# Tuning a helical minibinder against MutS

The starting design was a 65-residue minibinder that laid two helices against MutS, a bacterial DNA mismatch repair protein.

Target sequence: MNDRDFEPANPPEEEESLSEPIELPLEDVLDLHAFSPKEVRDLVEDYLQQAYEAGFTQVRIIHGKGKGVQRAMVHAVLAKSPYVRAVETAPVDWGGWGATVVYLKGRGEEK

Starting binder: NPEKKLRRRLLIALNDLQTKIRRAIRKNESRSPKDLYYEIKPIIDAFISRVRRLVKEAKEEEEEQ

Modelled complex:
Amino acid sequence: MNDRDFEPANPPEEEESLSEPIELPLEDVLDLHAFSPKEVRDLVEDYLQQAYEAGFTQVRIIHGKGKGVQRAMVHAVLAKSPYVRAVETAPVDWGGWGATVVYLKGRGEEK
Amino acid sequence: NPEKKLRRRLLIALNDLQTKIRRAIRKNESRSPKDLYYEIKPIIDAFISRVRRLVKEAKEEEEEQ
């Protein structure tokens, strides 16, 4: 495990402990089933920002089919997001109405 | 609010962990438990690294306020 206690003036000393793992990439899927509805809006906003900054052009958000409440919350966030280019319902094999495919703007396109 | 941001970022990190572990389990369904462990361990180590970074960033933001 990489210990980050040796920072700011950052030297290459982290390299001396190099057997430790680095972080793995963000996933291009956010599965909301395990999260409280109260958290959904803020989570989706933050996730979209991270995905945009990581250079993803497409992500998938899994919200479930249920009563449609979580889906509606997700779509409301997507409609207002500065990172979103387009939105579609996922193909059946990607979740159908239980998931949404989000196409993101290119990085630098807004900044 | 650094505490609220940290909480959100930890939840997103948990989603990544779950996604990666589910993929590893599905990929290794017919393999030995030892092989599955070696696939999962680096995923866990990377998650711990992310948690450490997120906590450090939250502390720095708090000190800047």
């Amino acid at each position: 495990m990489n210990d980050r206690d040796f920072e700011p003036a950052n030297p290459p000393e982290e390299e001396e402990s190099l057997s430790e793992p680095i972080e793995l990439p963000l996933e291009d899927v956010l599965d909301l089933h395990a999260f409280s509805p109260k958290e959904v809006r803020d989570l989706v906003e933050d996730y979209l920002q991270q995905a945009y900054e990581a250079g993803f052009t497409q992500v998938r958000i899994i919200h479930g089919k249920g009563k449609g409440v979580q889906r509606a919350m997700v779509h409301a966030v997507l409609a207002k997001s500065p990172y979103v280019r387009a939105v579609e319902t996922a193909p059946v094999d990607w979740g159908g109405w239980g998931a949404t495919v989000v196409y993101l703007k290119g990085r630098g396109e807004e900044k | 609010n650094p505490e609220k941001k940290l909480r959100r970022r930890l939840l997103i990190a948990l989603n990544d962990l779950q996604t990666k572990i589910r993929r590893a389990i599905r990929k290794n369904e017919s393999r030995s438990p030892k092989d599955l462990y070696y696939e999962i361990k680096p995923i866990i180590d990377a998650f711990i690294s992310r948690v450490r970074r997120l906590v450090k960033e939250a502390k720095e933001e708090e000190e800047e306020q």

All structures and changes in binding described here were computed, and none was measured in the lab.

Helix 1 made most of the contacts. Its Arg8 and Arg9 formed salt bridges with target Asp46, while its Leu11 and Ile12 covered a hydrophobic patch formed by target Phe35, Leu43 and Tyr47. Further along, binder Asn15 and Asp16 hydrogen-bonded to the target's backbone, and binder Lys20 and Arg23 paired with target Glu27. Helix 2 met the target loop around Glu23 and Leu24 through its Ala46, Arg50 and Arg53.

Each candidate carried binder mutations on top of the incumbent, the best design up to that point.

## p.Arg52Lys

Binder Arg52, on helix 2, had no lasting contact with the target. All told, the p.Arg52Lys variant was predicted to bind no differently. Lysine made no lasting contact either, as might be expected of a conservative swap outside the interface. The starting design stayed the incumbent.

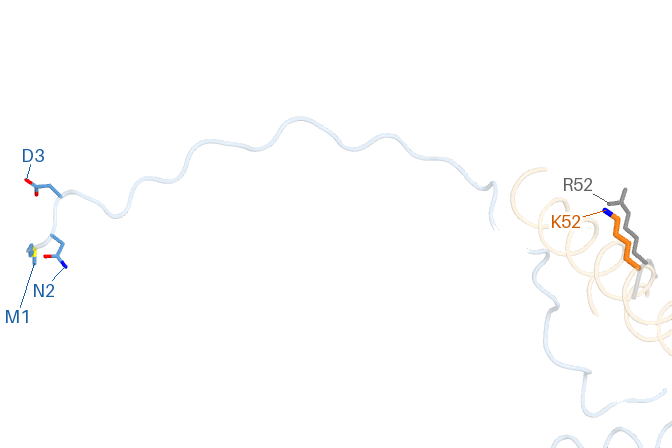
The p.Arg52Lys site with target Met1, Asn2 and Asp3, showing the old side chain in gray, the new one in orange and target residues in blue. Here and below, any dashes link polar atoms that lie close in one sampled model; the discussion ignores those that don't recur across predictions.

## p.Arg7His + p.Arg9His + p.Ile43Leu

Binder Arg7 had no stable partner, Arg9 touched target Gln50 and paired with target Asp46, and Ile43 grazed target Leu24. With these mutations, predicted binding appeared diminished, and they were dropped.

Binder His9 still touched target Asp46 but lost the salt bridge and the reach to Gln50, while binder Leu11 slipped off target Leu43. The other mutated sites gained nothing. Either loss may have mattered, though no single mutation could be blamed.

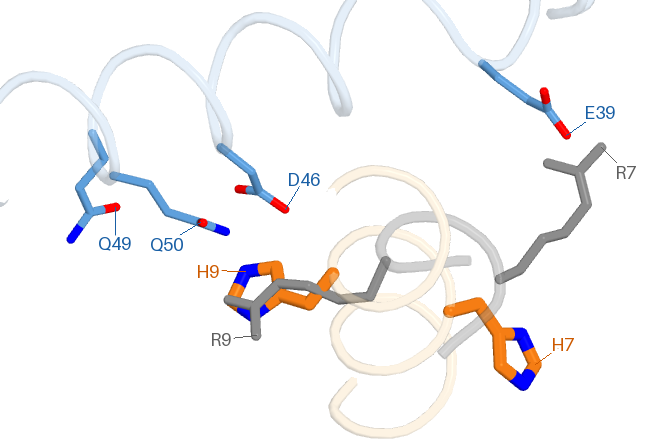
The p.Arg9His and p.Arg7His sites with target Glu39, Asp46, Gln49 and Gln50.

## p.Arg52Met

This candidate removed the charge from the binder's unengaged Arg52. Carrying p.Arg52Met, the binder formed a modeled interaction that roughly matched the incumbent's. Methionine also found no partner, suggesting that the charge mattered little in this design. Arginine stayed.

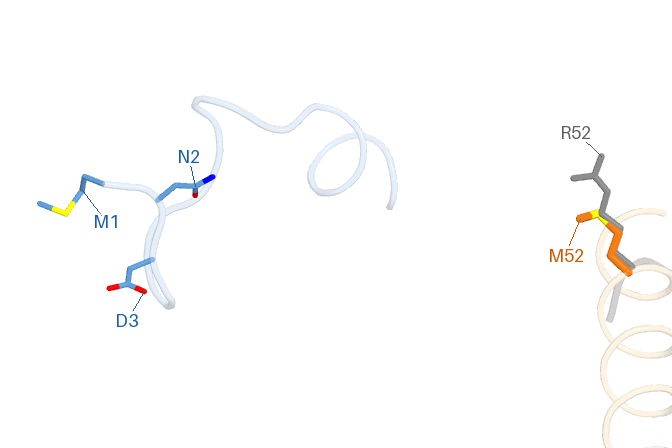
The p.Arg52Met site with target Met1, Asn2 and Asp3.

## p.Arg7His + p.Ser49Ala

Binder Arg7 lacked a regular contact, and Ser49 only brushed target Pro21 and Glu23. Modeling suggested that the binder gained affinity with this pair, which became the incumbent.

Binder Ala49 settled against target Ile22, while His7 remained unengaged. Alanine favors helices more than serine and suits a nonpolar neighbor, a plausible explanation, although neither mutation was tested alone.

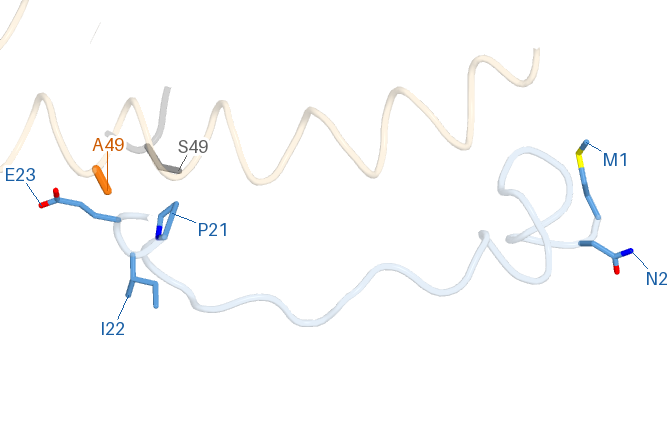
The p.Ser49Ala site with target Pro21, Ile22 and Glu23.

## p.Arg9Ser + p.Ala46Trp

Binder Arg9 engaged target Asp46 and Gln50, and binder Ala46 lay against target Glu23 and Leu24. Overall, this variant was predicted to bind far more weakly, and it was discarded.

No reliable bound arrangement emerged. Serine probably could not span the gap that arginine had, and tryptophan may have crowded the target loop.

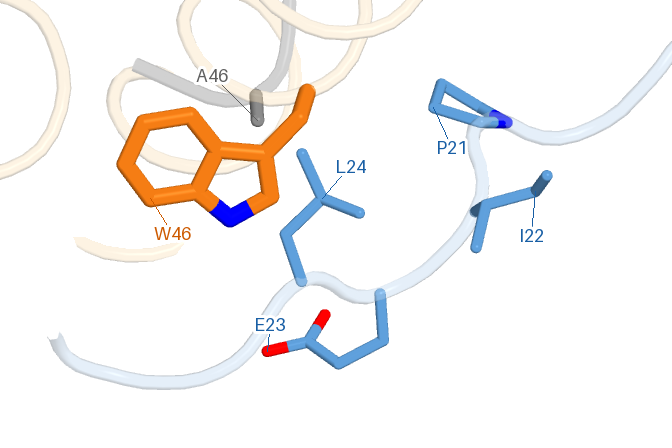
The p.Ala46Trp site with target Pro21, Ile22, Glu23 and Leu24.

## p.Leu11Phe + p.Asp45Ser + p.Arg52Gln

In the incumbent, binder Leu11 touched target Phe35, Asp45 touched target Pro21, and Arg52 now had a salt bridge to target Glu20. In the presence of these mutations, computed binding appeared reduced, so the incumbent held.

Binder Phe11 reached both Phe35 and Leu43 on the target, but Ser45 and Gln52 lost their partners. Binder Asn15 also left target Phe35, though it gained a hydrogen bond to the backbone of target Val29. The larger ring may have disturbed its neighbor, or the losses on helix 2 may have outweighed the gains.

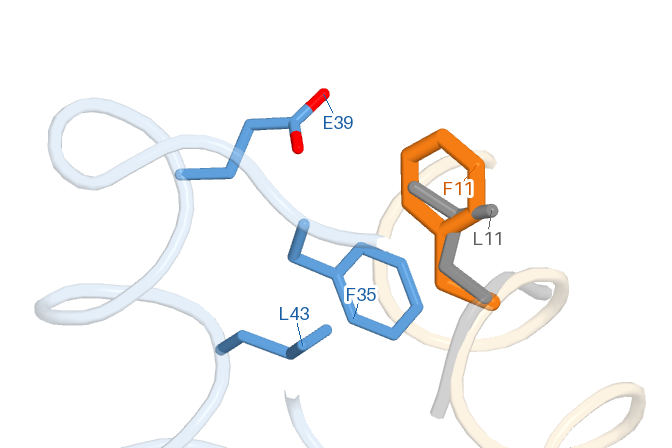
The p.Leu11Phe site with target Phe35, Glu39 and Leu43.

## p.Ala46Asn + p.Ala49Lys

Both binder alanines faced the target loop, Ala46 at Glu23 and Leu24, and Ala49 at Ile22. With these replacements, the predicted interaction was weaker than the incumbent's, and the alanines stayed.

The binder docked differently, with neither new residue holding a contact. Asparagine's low helix propensity or lysine's length and charge may have unsettled the original fit.

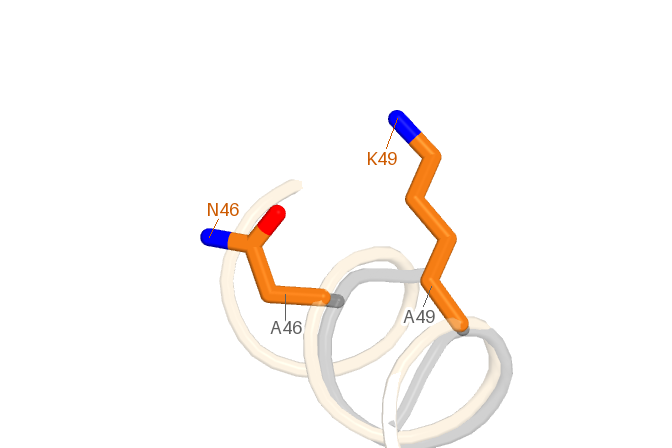
The p.Ala46Asn and p.Ala49Lys sites, with the old binder laid onto the new pose and no target residue close enough to draw.

## p.Arg9Ile + p.Arg50Ala

Binder Arg9 paired with target Asp46. Binder Arg50 paired with target Glu23, touched Leu26 and hydrogen-bonded to the backbone of Leu24. Modeling suggested a large loss of affinity, and the candidate was set aside.

The complex could not be placed with confidence. Neither replacement offered a charge or a side-chain hydrogen bond, so each helix probably lost a polar attachment at once.

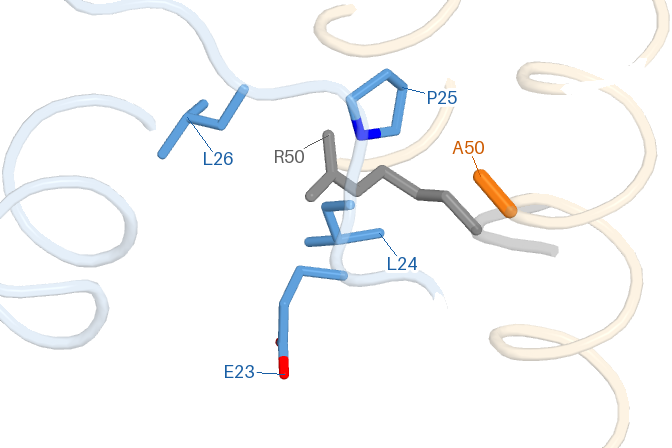
The p.Arg50Ala site with target Glu23, Leu24, Pro25 and Leu26.

## p.Gln18Arg + p.Ala46Gln + p.Val55Ile

Binder Gln18 and Val55 had no persistent contacts, while Ala46 rested on target Glu23 and Leu24. Taken together, these mutations were predicted to strengthen binding, making this the new incumbent.

Binder Arg18 formed a salt bridge with target Asp31. Binder Gln46 extended its contacts to target Ile22, and its backbone hydrogen-bonded to that of target Leu24. Binder Ile55 stayed clear, while His7 picked up a hydrogen bond to target Glu39. A few contacts elsewhere lapsed, but the new polar links probably outweighed them. The credit could not be divided.

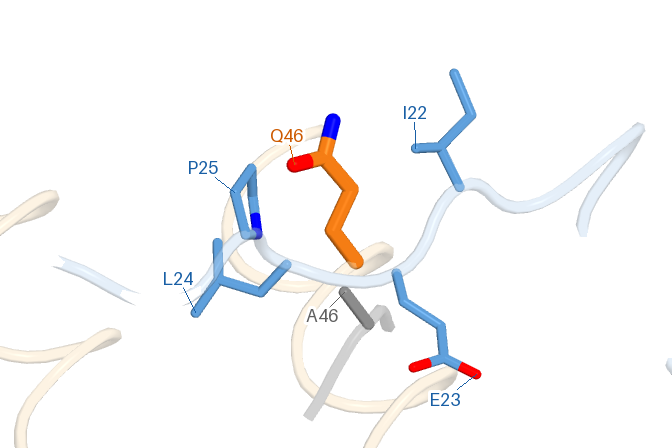
The p.Ala46Gln site with target Ile22, Glu23, Leu24 and Pro25.

## p.Arg8Lys + p.Leu11Met + p.Gln46Leu

Binder Arg8 paired with target Asp46 and touched Asp42 and Leu43. Binder Leu11 covered target Phe35 and Leu43, and Gln46 lined the target loop. With this trio, predicted binding appeared sharply diminished, and none was kept.

There was no trustworthy pose to inspect. Lysine retained the charge but not arginine's broad hydrogen-bonding group, methionine added flexibility, and leucine removed a polar tip. Any of these could have contributed.

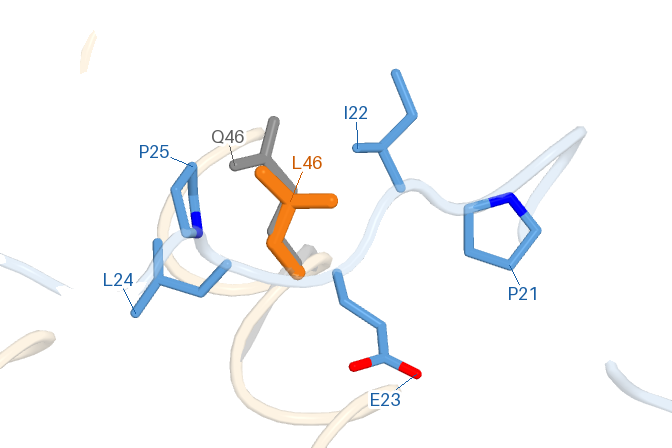
The p.Gln46Leu site with target Pro21 through Pro25, with the variant laid onto the earlier design's pose.

## p.Thr19Val

Binder Thr19 leaned on target Glu27. Carrying p.Thr19Val, the binder formed a predicted interaction about as strong as the incumbent's. The similarly shaped valine kept that contact, so the hydroxyl seemed dispensable. The incumbent was unchanged.

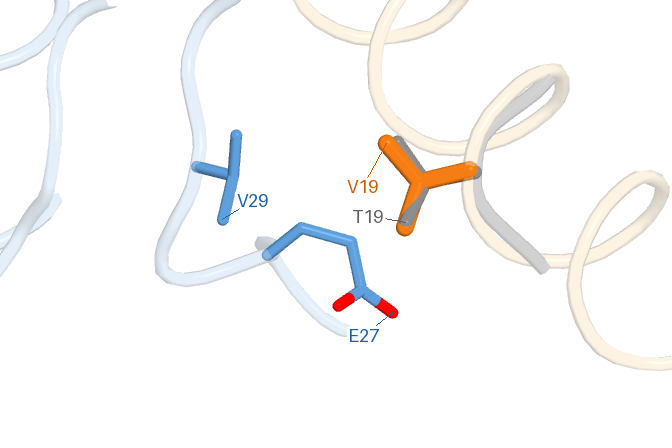
The p.Thr19Val site with target Glu27 and Val29.

## p.Leu11Met + p.Asn15Gln

Binder Leu11 touched target Phe35 and Leu43. Binder Asn15 sat against target Leu30 and Phe35 and hydrogen-bonded to the backbone at Val29 and Asp31. Modeling suggested that the binder lost much of its affinity, and the pair was rejected.

Binder Met11 missed target Leu43, and Gln15 kept the bond to target Asp31 but not to Val29. Binder Gln46 also lost its backbone bond, and binder Arg23 came near the like-charged target Arg60. The longer side chains may have shifted the fit across both helices.

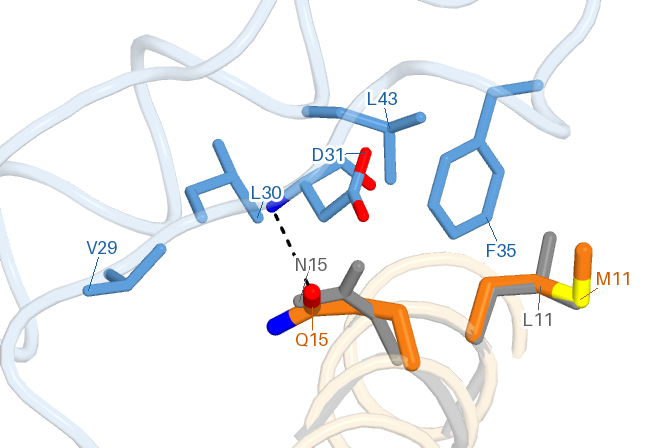
The p.Asn15Gln and p.Leu11Met sites with target Val29, Leu30, Asp31, Phe35 and Leu43, with the old binder laid onto the new pose.

## p.Lys20Ala

Binder Lys20 lay along target Leu24 and Pro25 and formed a salt bridge with target Glu27. All told, the p.Lys20Ala variant was predicted to bind more strongly, and it took over as incumbent.

Binder Ala20 only skimmed target Leu24 and Glu27, and some hydrogen bonds elsewhere disappeared, so the contacts did not explain the gain. Perhaps alanine steadied the helix or relieved crowding, while binder Arg23 still supplied a charge for target Glu27.

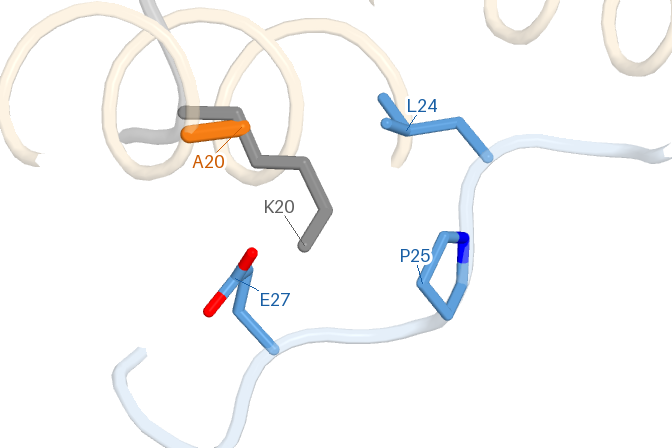
The p.Lys20Ala site with target Leu24, Pro25 and Glu27.

## p.Leu11Val

Binder Leu11 spanned target Phe35 and Leu43. In the presence of p.Leu11Val, modeled binding appeared essentially unaffected. Valine reached both residues, and binder Arg8 and Thr19 picked up contacts with target Leu43 and Val29, respectively. A compact branched side chain apparently sufficed, but leucine stayed.

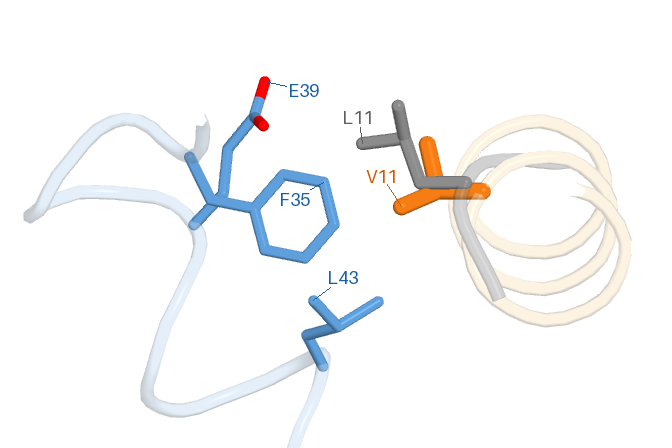
The p.Leu11Val site with target Phe35, Glu39 and Leu43.

## p.Arg9His + p.Thr19Val

Binder Arg9 engaged target Asp46 and Gln50, and Thr19 touched target Glu27. With both replaced, the computed interaction was on a par with that of the incumbent, which stayed in place.

Binder Val19 kept its contact, and His9 again touched target Asp46 without a salt bridge. That bridge therefore seemed expendable in this design, perhaps because binder Arg8 still paired with the same aspartate.

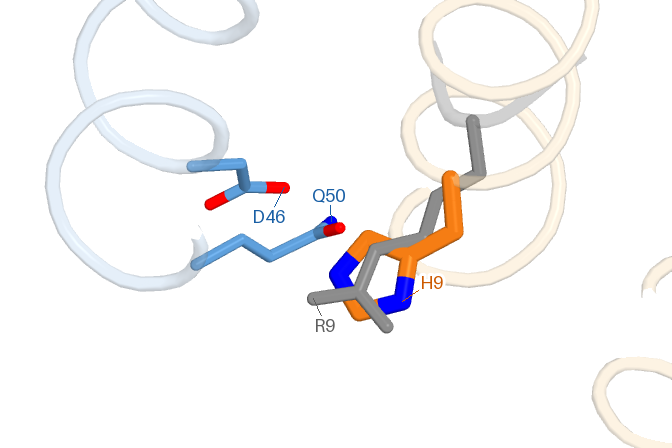
The p.Arg9His site with target Asp46 and Gln50.

## p.Asp16Phe

Binder Asp16 nestled against target Leu26 and Glu27 and hydrogen-bonded to the latter's backbone. Modeling suggested a steep drop in affinity upon p.Asp16Phe, so aspartate was retained.

The ring added a contact with target Tyr47 but could not make the backbone bond, and binder Asn15 lost its bond to target Val29. Extra hydrophobic contact apparently could not replace a precise polar fit.

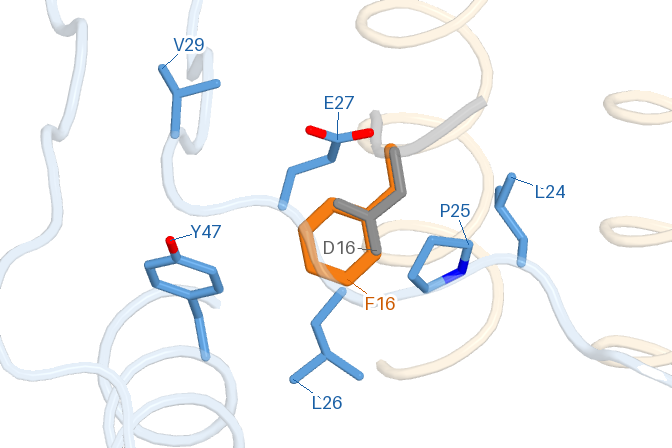
The p.Asp16Phe site with target Leu26, Glu27, Val29 and Tyr47.

## p.Ile43Asp + p.Arg53Tyr

Binder Ile43 lightly touched target Leu24, and Arg53 formed a salt bridge with target Glu23. On balance, this variant was predicted to bind much more weakly, and it was not adopted.

No dependable complex was obtained. The pair removed a positive charge and added a negative one near an acidic loop, which probably disfavored docking. Aspartate may also have disrupted the binder's own packing.

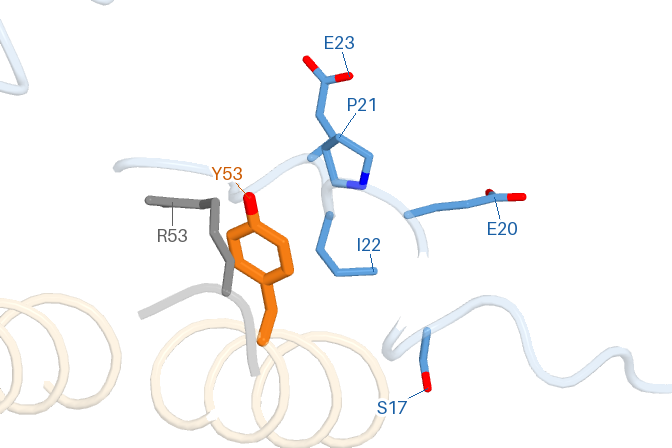
The p.Arg53Tyr site with target Glu20, Pro21, Ile22 and Glu23.

## The final design

The best design carried p.Arg7His + p.Gln18Arg + p.Lys20Ala + p.Ala46Gln + p.Ser49Ala + p.Val55Ile. It was predicted to bind far better than the starting design, with a confidently modeled interface.

Final binder: NPEKKLHRRLLIALNDLRTAIRRAIRKNESRSPKDLYYEIKPIIDQFIARVRRLIKEAKEEEEEQ

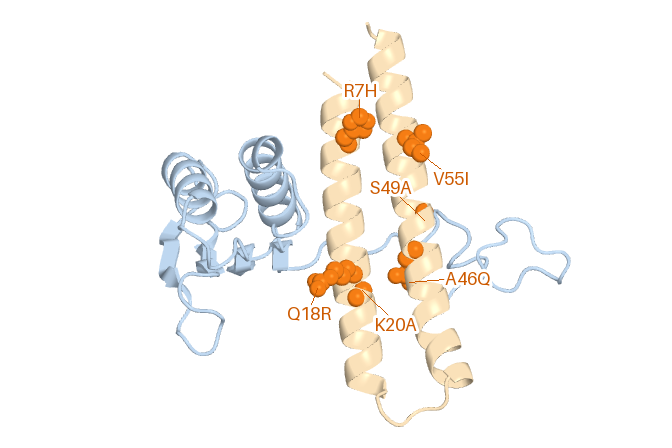
The whole final complex, with the target in pale blue, the binder in pale orange and side chains that differ from the start as orange spheres.

## What this target wants

On helix 1, the predictions favored branched aliphatic side chains over the target's Phe35, Leu43 and Tyr47 patch: leucine or valine at binder position 11, beside Ile12. Short polar residues, binder Asn15 and Asp16, suited the exposed target backbone from Glu27 to Asp31. Binder position 20 fared better as alanine than as lysine.

The best model also placed arginines opposite the target's acids, with binder positions 8 and 9 facing Asp46, 18 facing Asp31, 23 facing Glu27, and 50 and 53 near Glu23. On helix 2, binder Gln46 and Ala49 fitted the target loop, while position 52 tolerated lysine or methionine in the starting design.

The clearest thing to avoid was phenylalanine at binder position 16. Lengthening residue 11 or 15, putting tryptophan, asparagine or leucine at 46, and replacing Arg8, Arg50 or Arg53 were also disfavored, though only ever in combination with other mutations.